The binder covers a surface made mostly of loops on a GNAT family acetyltransferase from Bacillota: the acidic N-terminal stretch, a loop and its flanking strands, and a further loop leading into a helix. The structures and binding effects described here are all computed, and none is measured.

Target sequence: MEDNMESIHESKNKFYIGVNEDEPIGLLNYHIEKDNLVIEHVYVTKALRGQELGVKLVERAVTYARENKLKIISNCSYADKVLTENNVYQDVL

Starting minibinder, 91 residues: NLKFLRKLVDKTLNNGLKMEDLEEFKEEVKKKGKPTLKAKIILIIVGNSIARRYKKSKDEKEREELRSKFKMLMGDFFPNPEEDFEAMASQ

The predicted pose of the binder on its target:
């Protein structure tokens, strides 16, 4: 059921906002490597930038990592900035 | 109102969205002030679907209609609807 189109959805190796995983307006791609969630890319459509949707996508990845006892490695400068500017994410770094 | 936005999404996905629907939507939003972040996200999701259909269409009349619907939908809520359309249609 797609009642919450504005919410962050999970599909294989990604978190996204959009009608489906192929038409995202916001997206975080990752892969799992051993006990690490490796963030590859964070994208938010230009029209919605400045609304902290990228932060919400990173926070969703943090929630996933906590639930699955993973640490996060970021290959994305945006995500790295989000994760390191605030000490609340230390448990997954 | 998320119910009204859902109706808009459904009509967009079924290619049944008319200009009258967009005018009705604009009037409802004006009564309630600026759209919330949730409403903006849904509007962008709808706009993205329109732009993606435009990219896939080979029918120039349909393409013109989709471009016009996008501009009508987005123009009162986002400052650069033409730029947004070009960015979305190139995805």

Binder helix 3 supplies much of the interface, with helix 1 meeting the target's N-terminal stretch and helix 5 meeting target K46 and A47. Each step is made on the best design so far, the incumbent, and compared with it.

## Step 1: E83D

Does E83D strengthen, weaken or preserve binding to the target? It preserves it, by this estimate. In helix 5, binder E83 forms a salt bridge with target K46, which the shorter aspartate gives up. That bridge seems to contribute little, and the starting design remains the incumbent.

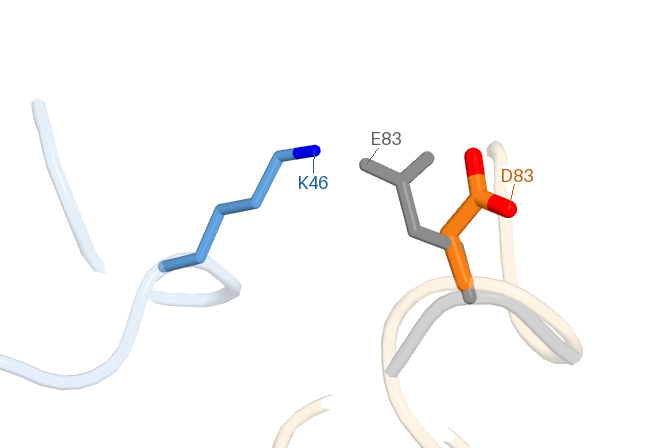
E83D beside target K46, with the old side chain gray, the new one orange and target residues blue. Dashes in these pictures mark polar contacts in a single prediction; some don't hold up in repeat predictions, and the text doesn't count them.

## Step 2: I45T

How does I45T change binding? It leaves predicted binding about as is. Binder I45, in helix 3, rests against target M5, G18 and I25, whereas the smaller, polar threonine only grazes V19 and E23. The binder shifts, and helix 1 finds new contacts with target V19 and E23, perhaps offsetting the losses. The change is not kept.

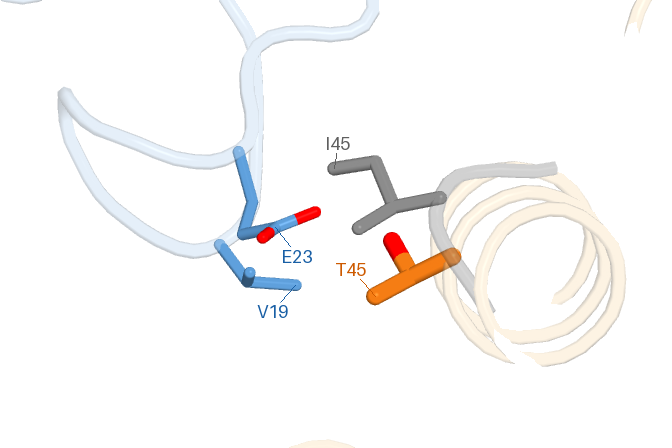
I45T with target V19 and E23, the old binder laid onto the new pose.

## Step 3: A87D

What's the binding verdict on A87D? Favorable: stronger predicted binding. Binder A87, in helix 5, has no lasting contact, but aspartate hydrogen-bonds to target T45 and the backbone of K46, and lies against K46. A carboxylate is a good acceptor for the donors a loop exposes, which probably explains the gain. Binder R52 also adds hydrogen bonds to the target backbone at D22 and P24. This variant becomes the incumbent.

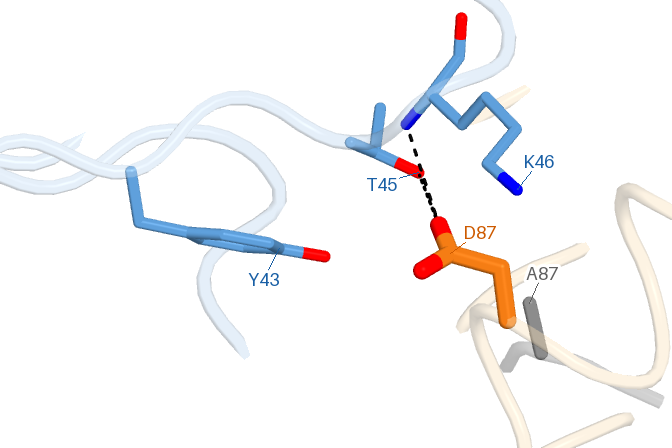
A87D with target Y43, T45 and K46.

## Step 4: I44K, N48Q and Q91R

Do I44K, N48Q and Q91R together strengthen, weaken or preserve binding? They weaken it greatly, by this estimate, and the binder can no longer be placed reliably. In the incumbent's helix 3, I44 sits against target I25, A47 and L48, and N48 hydrogen-bonds to the backbone of target E23. The binder's terminal Q91 meets target Y43. Putting a charge on a hydrophobic patch is a plausible cause, though the changes are not separated. None is kept.

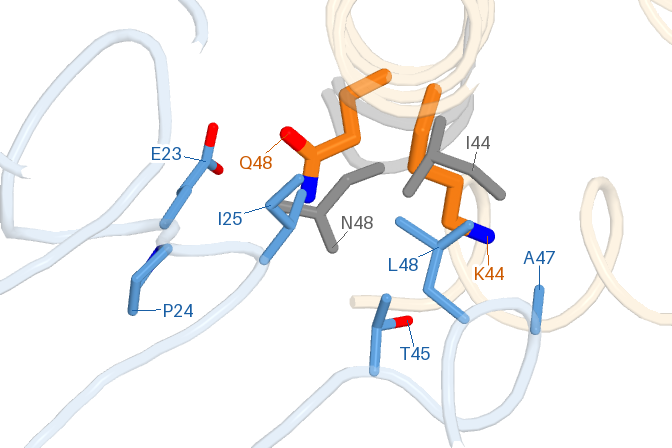
I44K and N48Q with target E23, I25, A47 and L48.

## Step 5: I42L

What does I42L do to binding? It leaves it much the same in the model. This helix 3 residue only brushes target E6 as isoleucine, and M5 and E6 as leucine. Binder R6 gains a salt bridge with target E6 while binder I41 loses target L48, possibly an even trade. The incumbent stays.

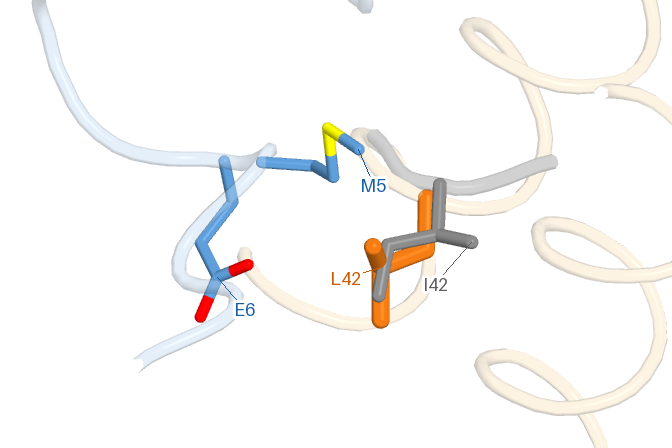
I42L with target M5 and E6.

## Step 6: D10K, I42L and I44A

What's the verdict on D10K, I42L and I44A together? Favorable: binding is predicted to be stronger. In helix 1, K10 lightly touches target D3, where D10 had no steady partner. In helix 3, L42 settles against target E6, while the small A44 retains target L48 but gives up I25 and A47 in this model. Binder F78 now reaches target L48, and binder R6 pairs with target E6.

Since I42L alone made little difference, the gain probably involves the other changes, perhaps through a better charge match with the acidic stretch or a closer fit around alanine. All three are carried forward.

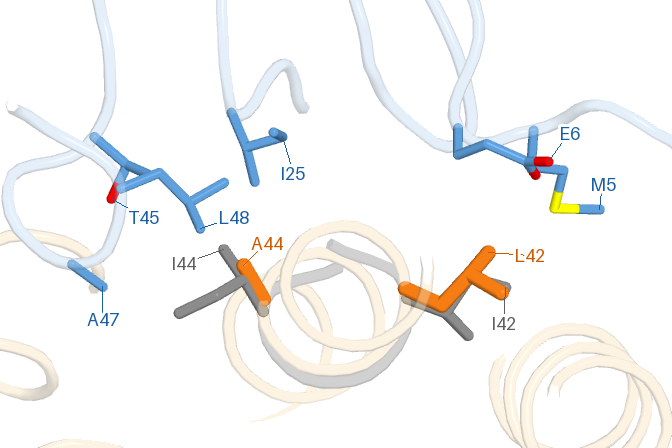
I44A and I42L with target M5, E6, I25, A47 and L48.

## Step 7: V9M

Would you expect V9M to strengthen, weaken or preserve binding? It strengthens it greatly, by this estimate. Both side chains reach from helix 1 to target M5, but methionine is longer and more flexible and may fit it better. Binder R6 gains contact and a hydrogen bond with target N4, and binder D87 a hydrogen bond with target Y43, although binder L13 loses target V19. M9 joins the incumbent.

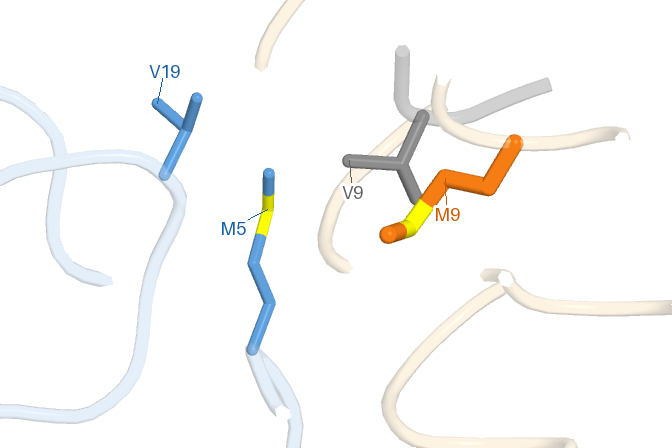
V9M with target M5 and V19.

## Step 8: R6E, K11F and M88F

How do R6E, K11F and M88F change binding? They sharply erode predicted binding. Binder R6 engages target D3, N4 and E6, and glutamate holds none of them, plausibly because the acids repel it. Binder M9, K38 and I41 also lose their hold on that stretch. Position 11 stays out of contact, while F88 in helix 5 keeps target T45 and adds A47. The charge reversal is a natural suspect, but it is not tested alone. The incumbent stands.

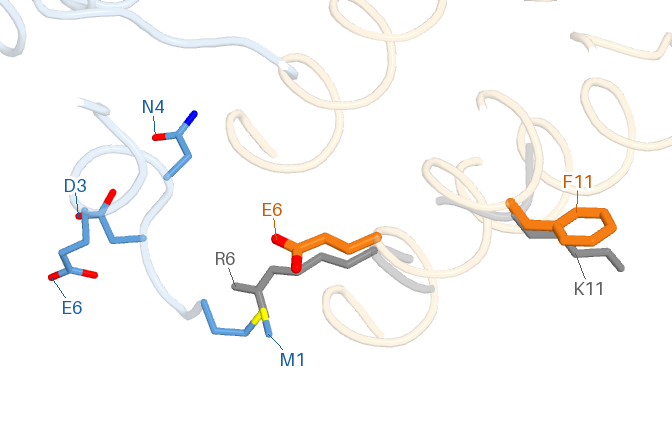
R6E and K11F with target M1, D3, N4 and E6.

## Step 9: I41Y

What's the binding verdict on I41Y? Unfavorable: much weaker predicted binding. Binder I41, in helix 3, lies against target E6 and L53. Tyrosine keeps both and adds M5 and L48, yet binder R6 loses its bonds to target N4 and E6. The bulky ring may disturb the N-terminal stretch, so touching more residues need not mean a better fit. I41 stays.

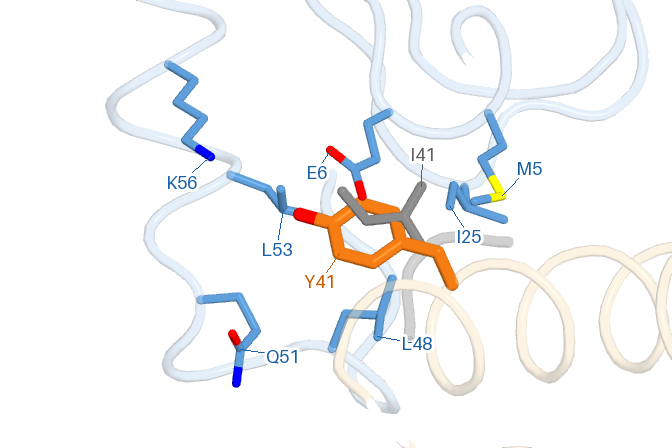
I41Y with target M5, E6, L48 and L53.

## Step 10: N48R

Does N48R strengthen, weaken or preserve binding? It weakens it, by this estimate. Binder N48 hydrogen-bonds to the backbone of target E23 and leans on I25. Arginine still touches both but bonds to the backbone of target P24 instead, and binder L42 loses target E6. The short amide appears to suit this backbone better, even though the variant gains a salt bridge from binder R52 to target E23. N48 stays.

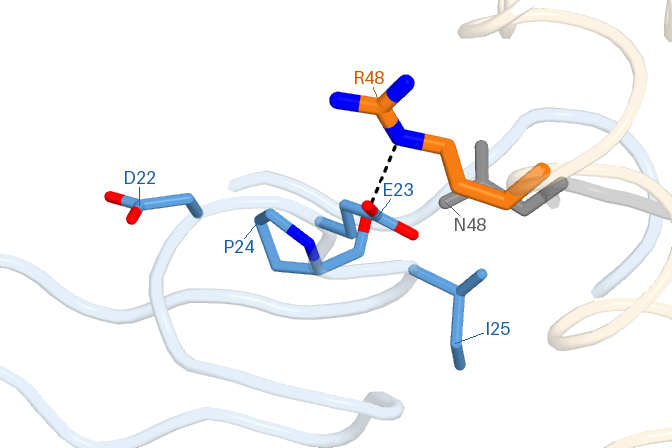
N48R with target D22, E23, P24 and I25.

## Step 11: M9V, K61E and M88F

What do M9V, K61E and M88F do to binding? They erode it severely in the model. Binder V9 still meets target M5, but binder R6 loses target N4, mirroring step 7. Position 61, in helix 4, has no stable contact either way, and F88 again touches target T45 and A47. Undoing V9M probably explains much of the loss, though a cost from the other changes cannot be excluded. None is kept.

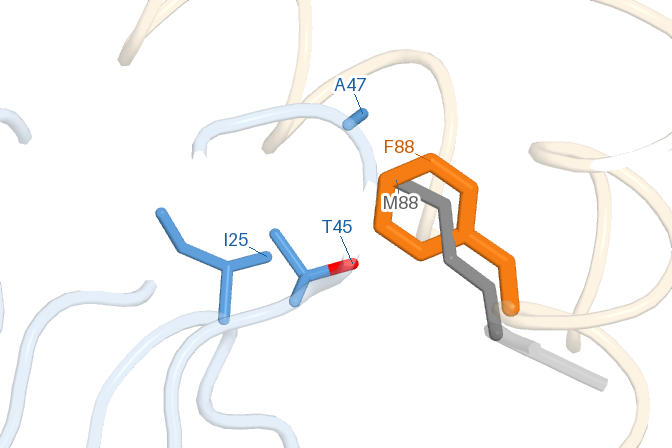
M88F with target I25, T45 and A47.

## Step 12: K40I, I41A and A44K

What's the verdict on K40I, I41A and A44K, all in helix 3? Unfavorable: far weaker predicted binding, with no dependable placement on the target. In the incumbent, K40 skims target L48 and Q51, I41 meets target E6 and L53, and A44 is modelled against target I25 and L48. Lysine at 44 accompanies this result here and in step 4, suggesting that the patch tolerates charge poorly, but trimming I41 may matter too. The incumbent holds.

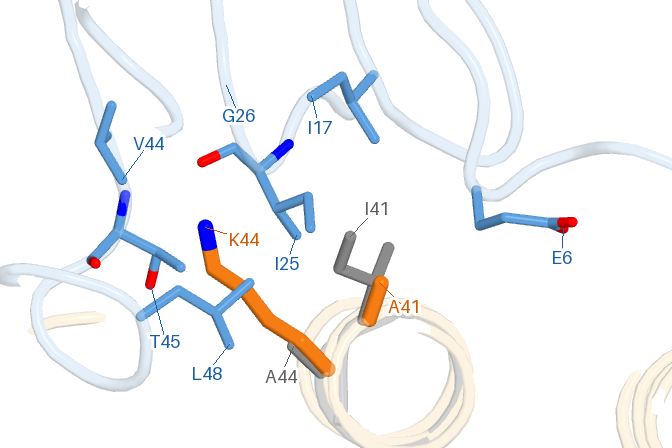
I41A and A44K, laid onto the earlier design's pose, with target E6, I17, I25 and L48.

## Step 13: S49R

Is S49R likely to strengthen, weaken or preserve binding? It preserves it, by this estimate. Binder S49, in helix 3, has no regular partner, whereas arginine reaches target E23 and forms a salt bridge. Binder L42 meanwhile loses target E6. That loss, or the cost of taking charges out of water, may cancel the gain. The change is set aside.

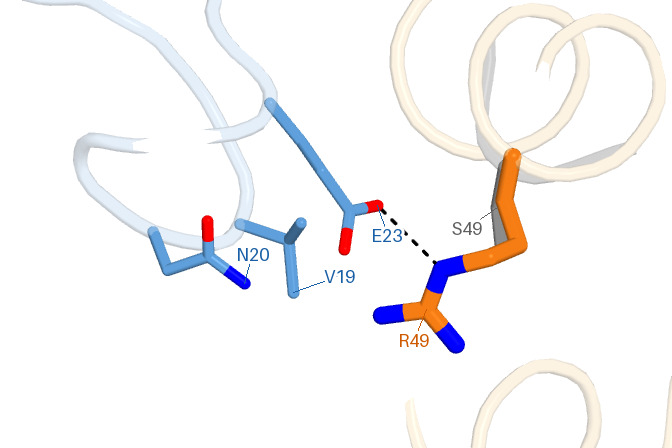
S49R with target V19, N20 and E23.

## Step 14: R6G, L37S and I45H

How do R6G, L37S and I45H change binding? They erode predicted binding heavily. Glycine forfeits everything binder R6 does at target D3, N4 and E6. In helix 3, S37 hydrogen-bonds to target Q51 where leucine rested against it. H45 keeps the isoleucine's partners, adding target I17 and a hydrogen bond to the M5 backbone, but binder M9 loses target M5. Either the missing arginine or crowding by histidine could be responsible, among other causes. All three changes are dropped.

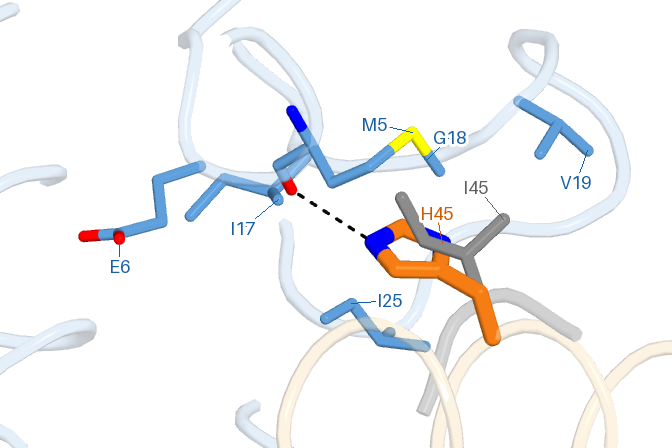
I45H with target M5, I17, G18 and I25.

## Step 15: L2M

What's the binding verdict on L2M? Indifferent: no real change is predicted. At the start of helix 1, leucine and methionine alike only graze target E6, so there seems little to gain or lose. The incumbent keeps L2.

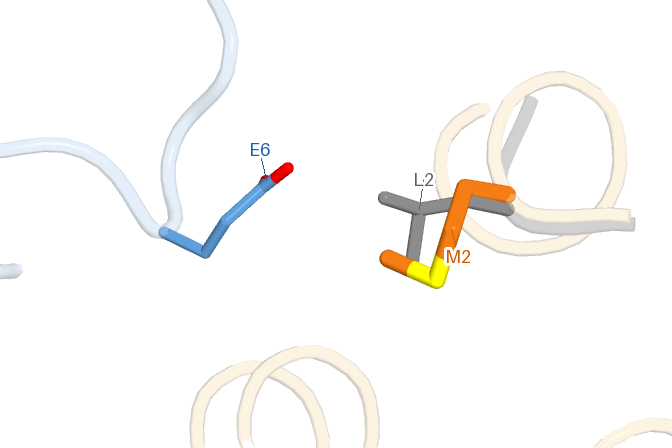
L2M with target E6.

## Step 16: N14I

Does N14I strengthen, weaken or preserve binding? It preserves it, by this estimate. Binder N14, in helix 1, has a faint contact with target M1, and isoleucine finds no lasting partner. The added hydrophobic surface apparently goes unused, and the change is not kept.

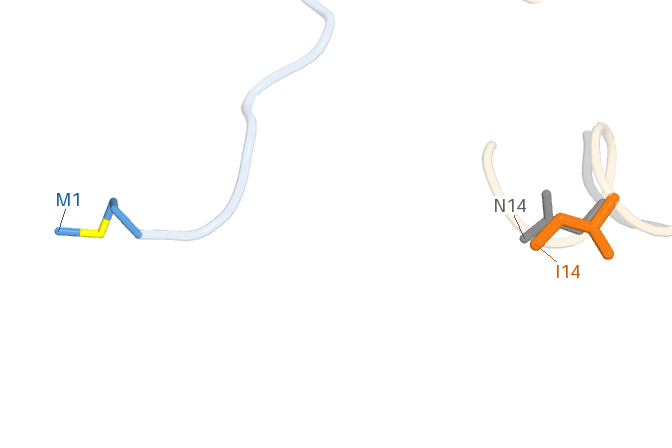
N14I with target M1.

## Step 17: L13K

Briefly, how does L13K change binding? It erodes it, according to the prediction. Binder L13, in helix 1, sits with M9 against target M5, while lysine leaves M5 and merely brushes target V19. Binder R6 also loses its bonds to target N4 and E6, although binder K38 gains a salt bridge with the latter. Leucine's nonpolar contact may help hold the target's N-terminal stretch within reach of R6. L13 stays.

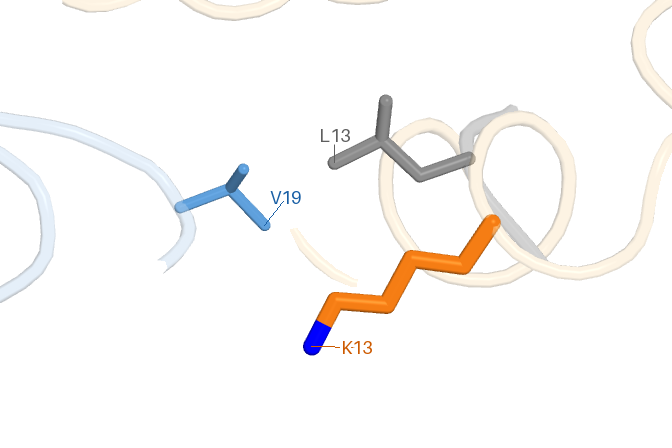
L13K with target V19, the old binder laid onto the new pose.

## Step 18: D84N

What's the verdict on D84N? Indifferent: no real change in computed binding. Binder D84, in helix 5, lies against target A47 and hydrogen-bonds to its backbone. Asparagine keeps the contact without the bond, suggesting that neither bond nor charge is essential here. The incumbent is unchanged.

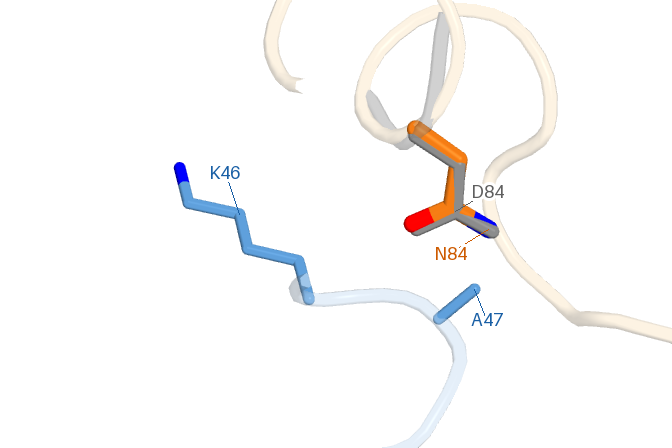
D84N with target K46 and A47.

## Step 19: N14Y

Would N14Y strengthen, weaken or preserve binding? It preserves it, by this estimate. Tyrosine exchanges a glancing contact with target M1 for one with M5. Together with N14I, this suggests that binder position 14 lies on a tolerant rim of the interface. N14 stays.

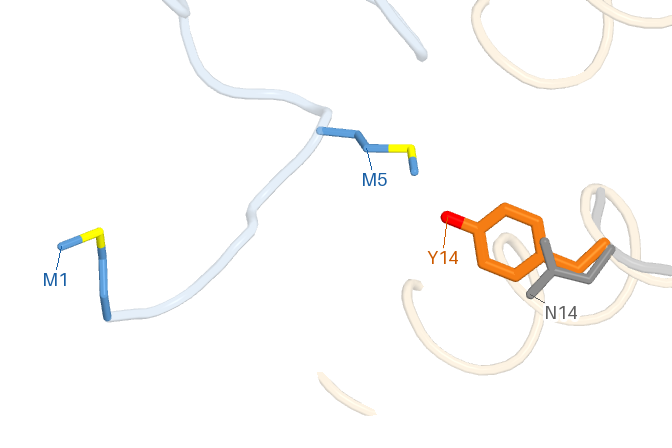
N14Y with target M1 and M5.

## What this target wants

The best design carries A87D, D10K, I42L, I44A and V9M, and is predicted to bind far better than the start, with a confidently modelled interface.

Final sequence: NLKFLRKLMKKTLNNGLKMEDLEEFKEEVKKKGKPTLKAKILLAIVGNSIARRYKKSKDEKEREELRSKFKMLMGDFFPNPEEDFEDMASQ

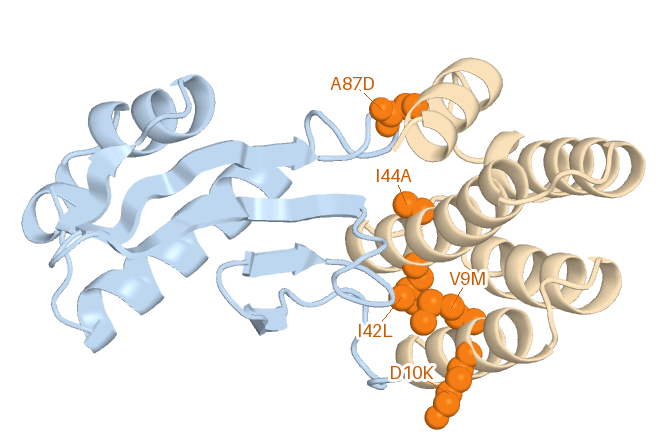
The final complex, with the target pale blue, the binder pale orange and side chains that differ from the start as orange spheres.

At the target's N-terminal stretch, the predictions favor positive charge beside nonpolar side chains: binder R6 for target D3, N4 and E6, and binder M9 and L13 for target M5. Along helix 3 they favor aliphatic residues of modest size, with I41, L42, A44 and I45 covering target M5, E6, I25, L48 and L53, although threonine at 45 is tolerated in the starting design. The short amide of binder N48 and the longer R52 bond to the target backbone at E23 and D22. In helix 5, they favor aspartate at 87 to accept hydrogen bonds from target Y43, T45 and the K46 backbone.

The predictions disfavor tyrosine at binder position 41, arginine at 48, lysine at 13 and valine in place of M9. Lysine at 44, loss of R6 and phenylalanine at 88 also call for caution, though each appears only alongside other changes. The substitutions tried at 2, 14, 49, 83 and 84 make little predicted difference, even when they make or break a salt bridge.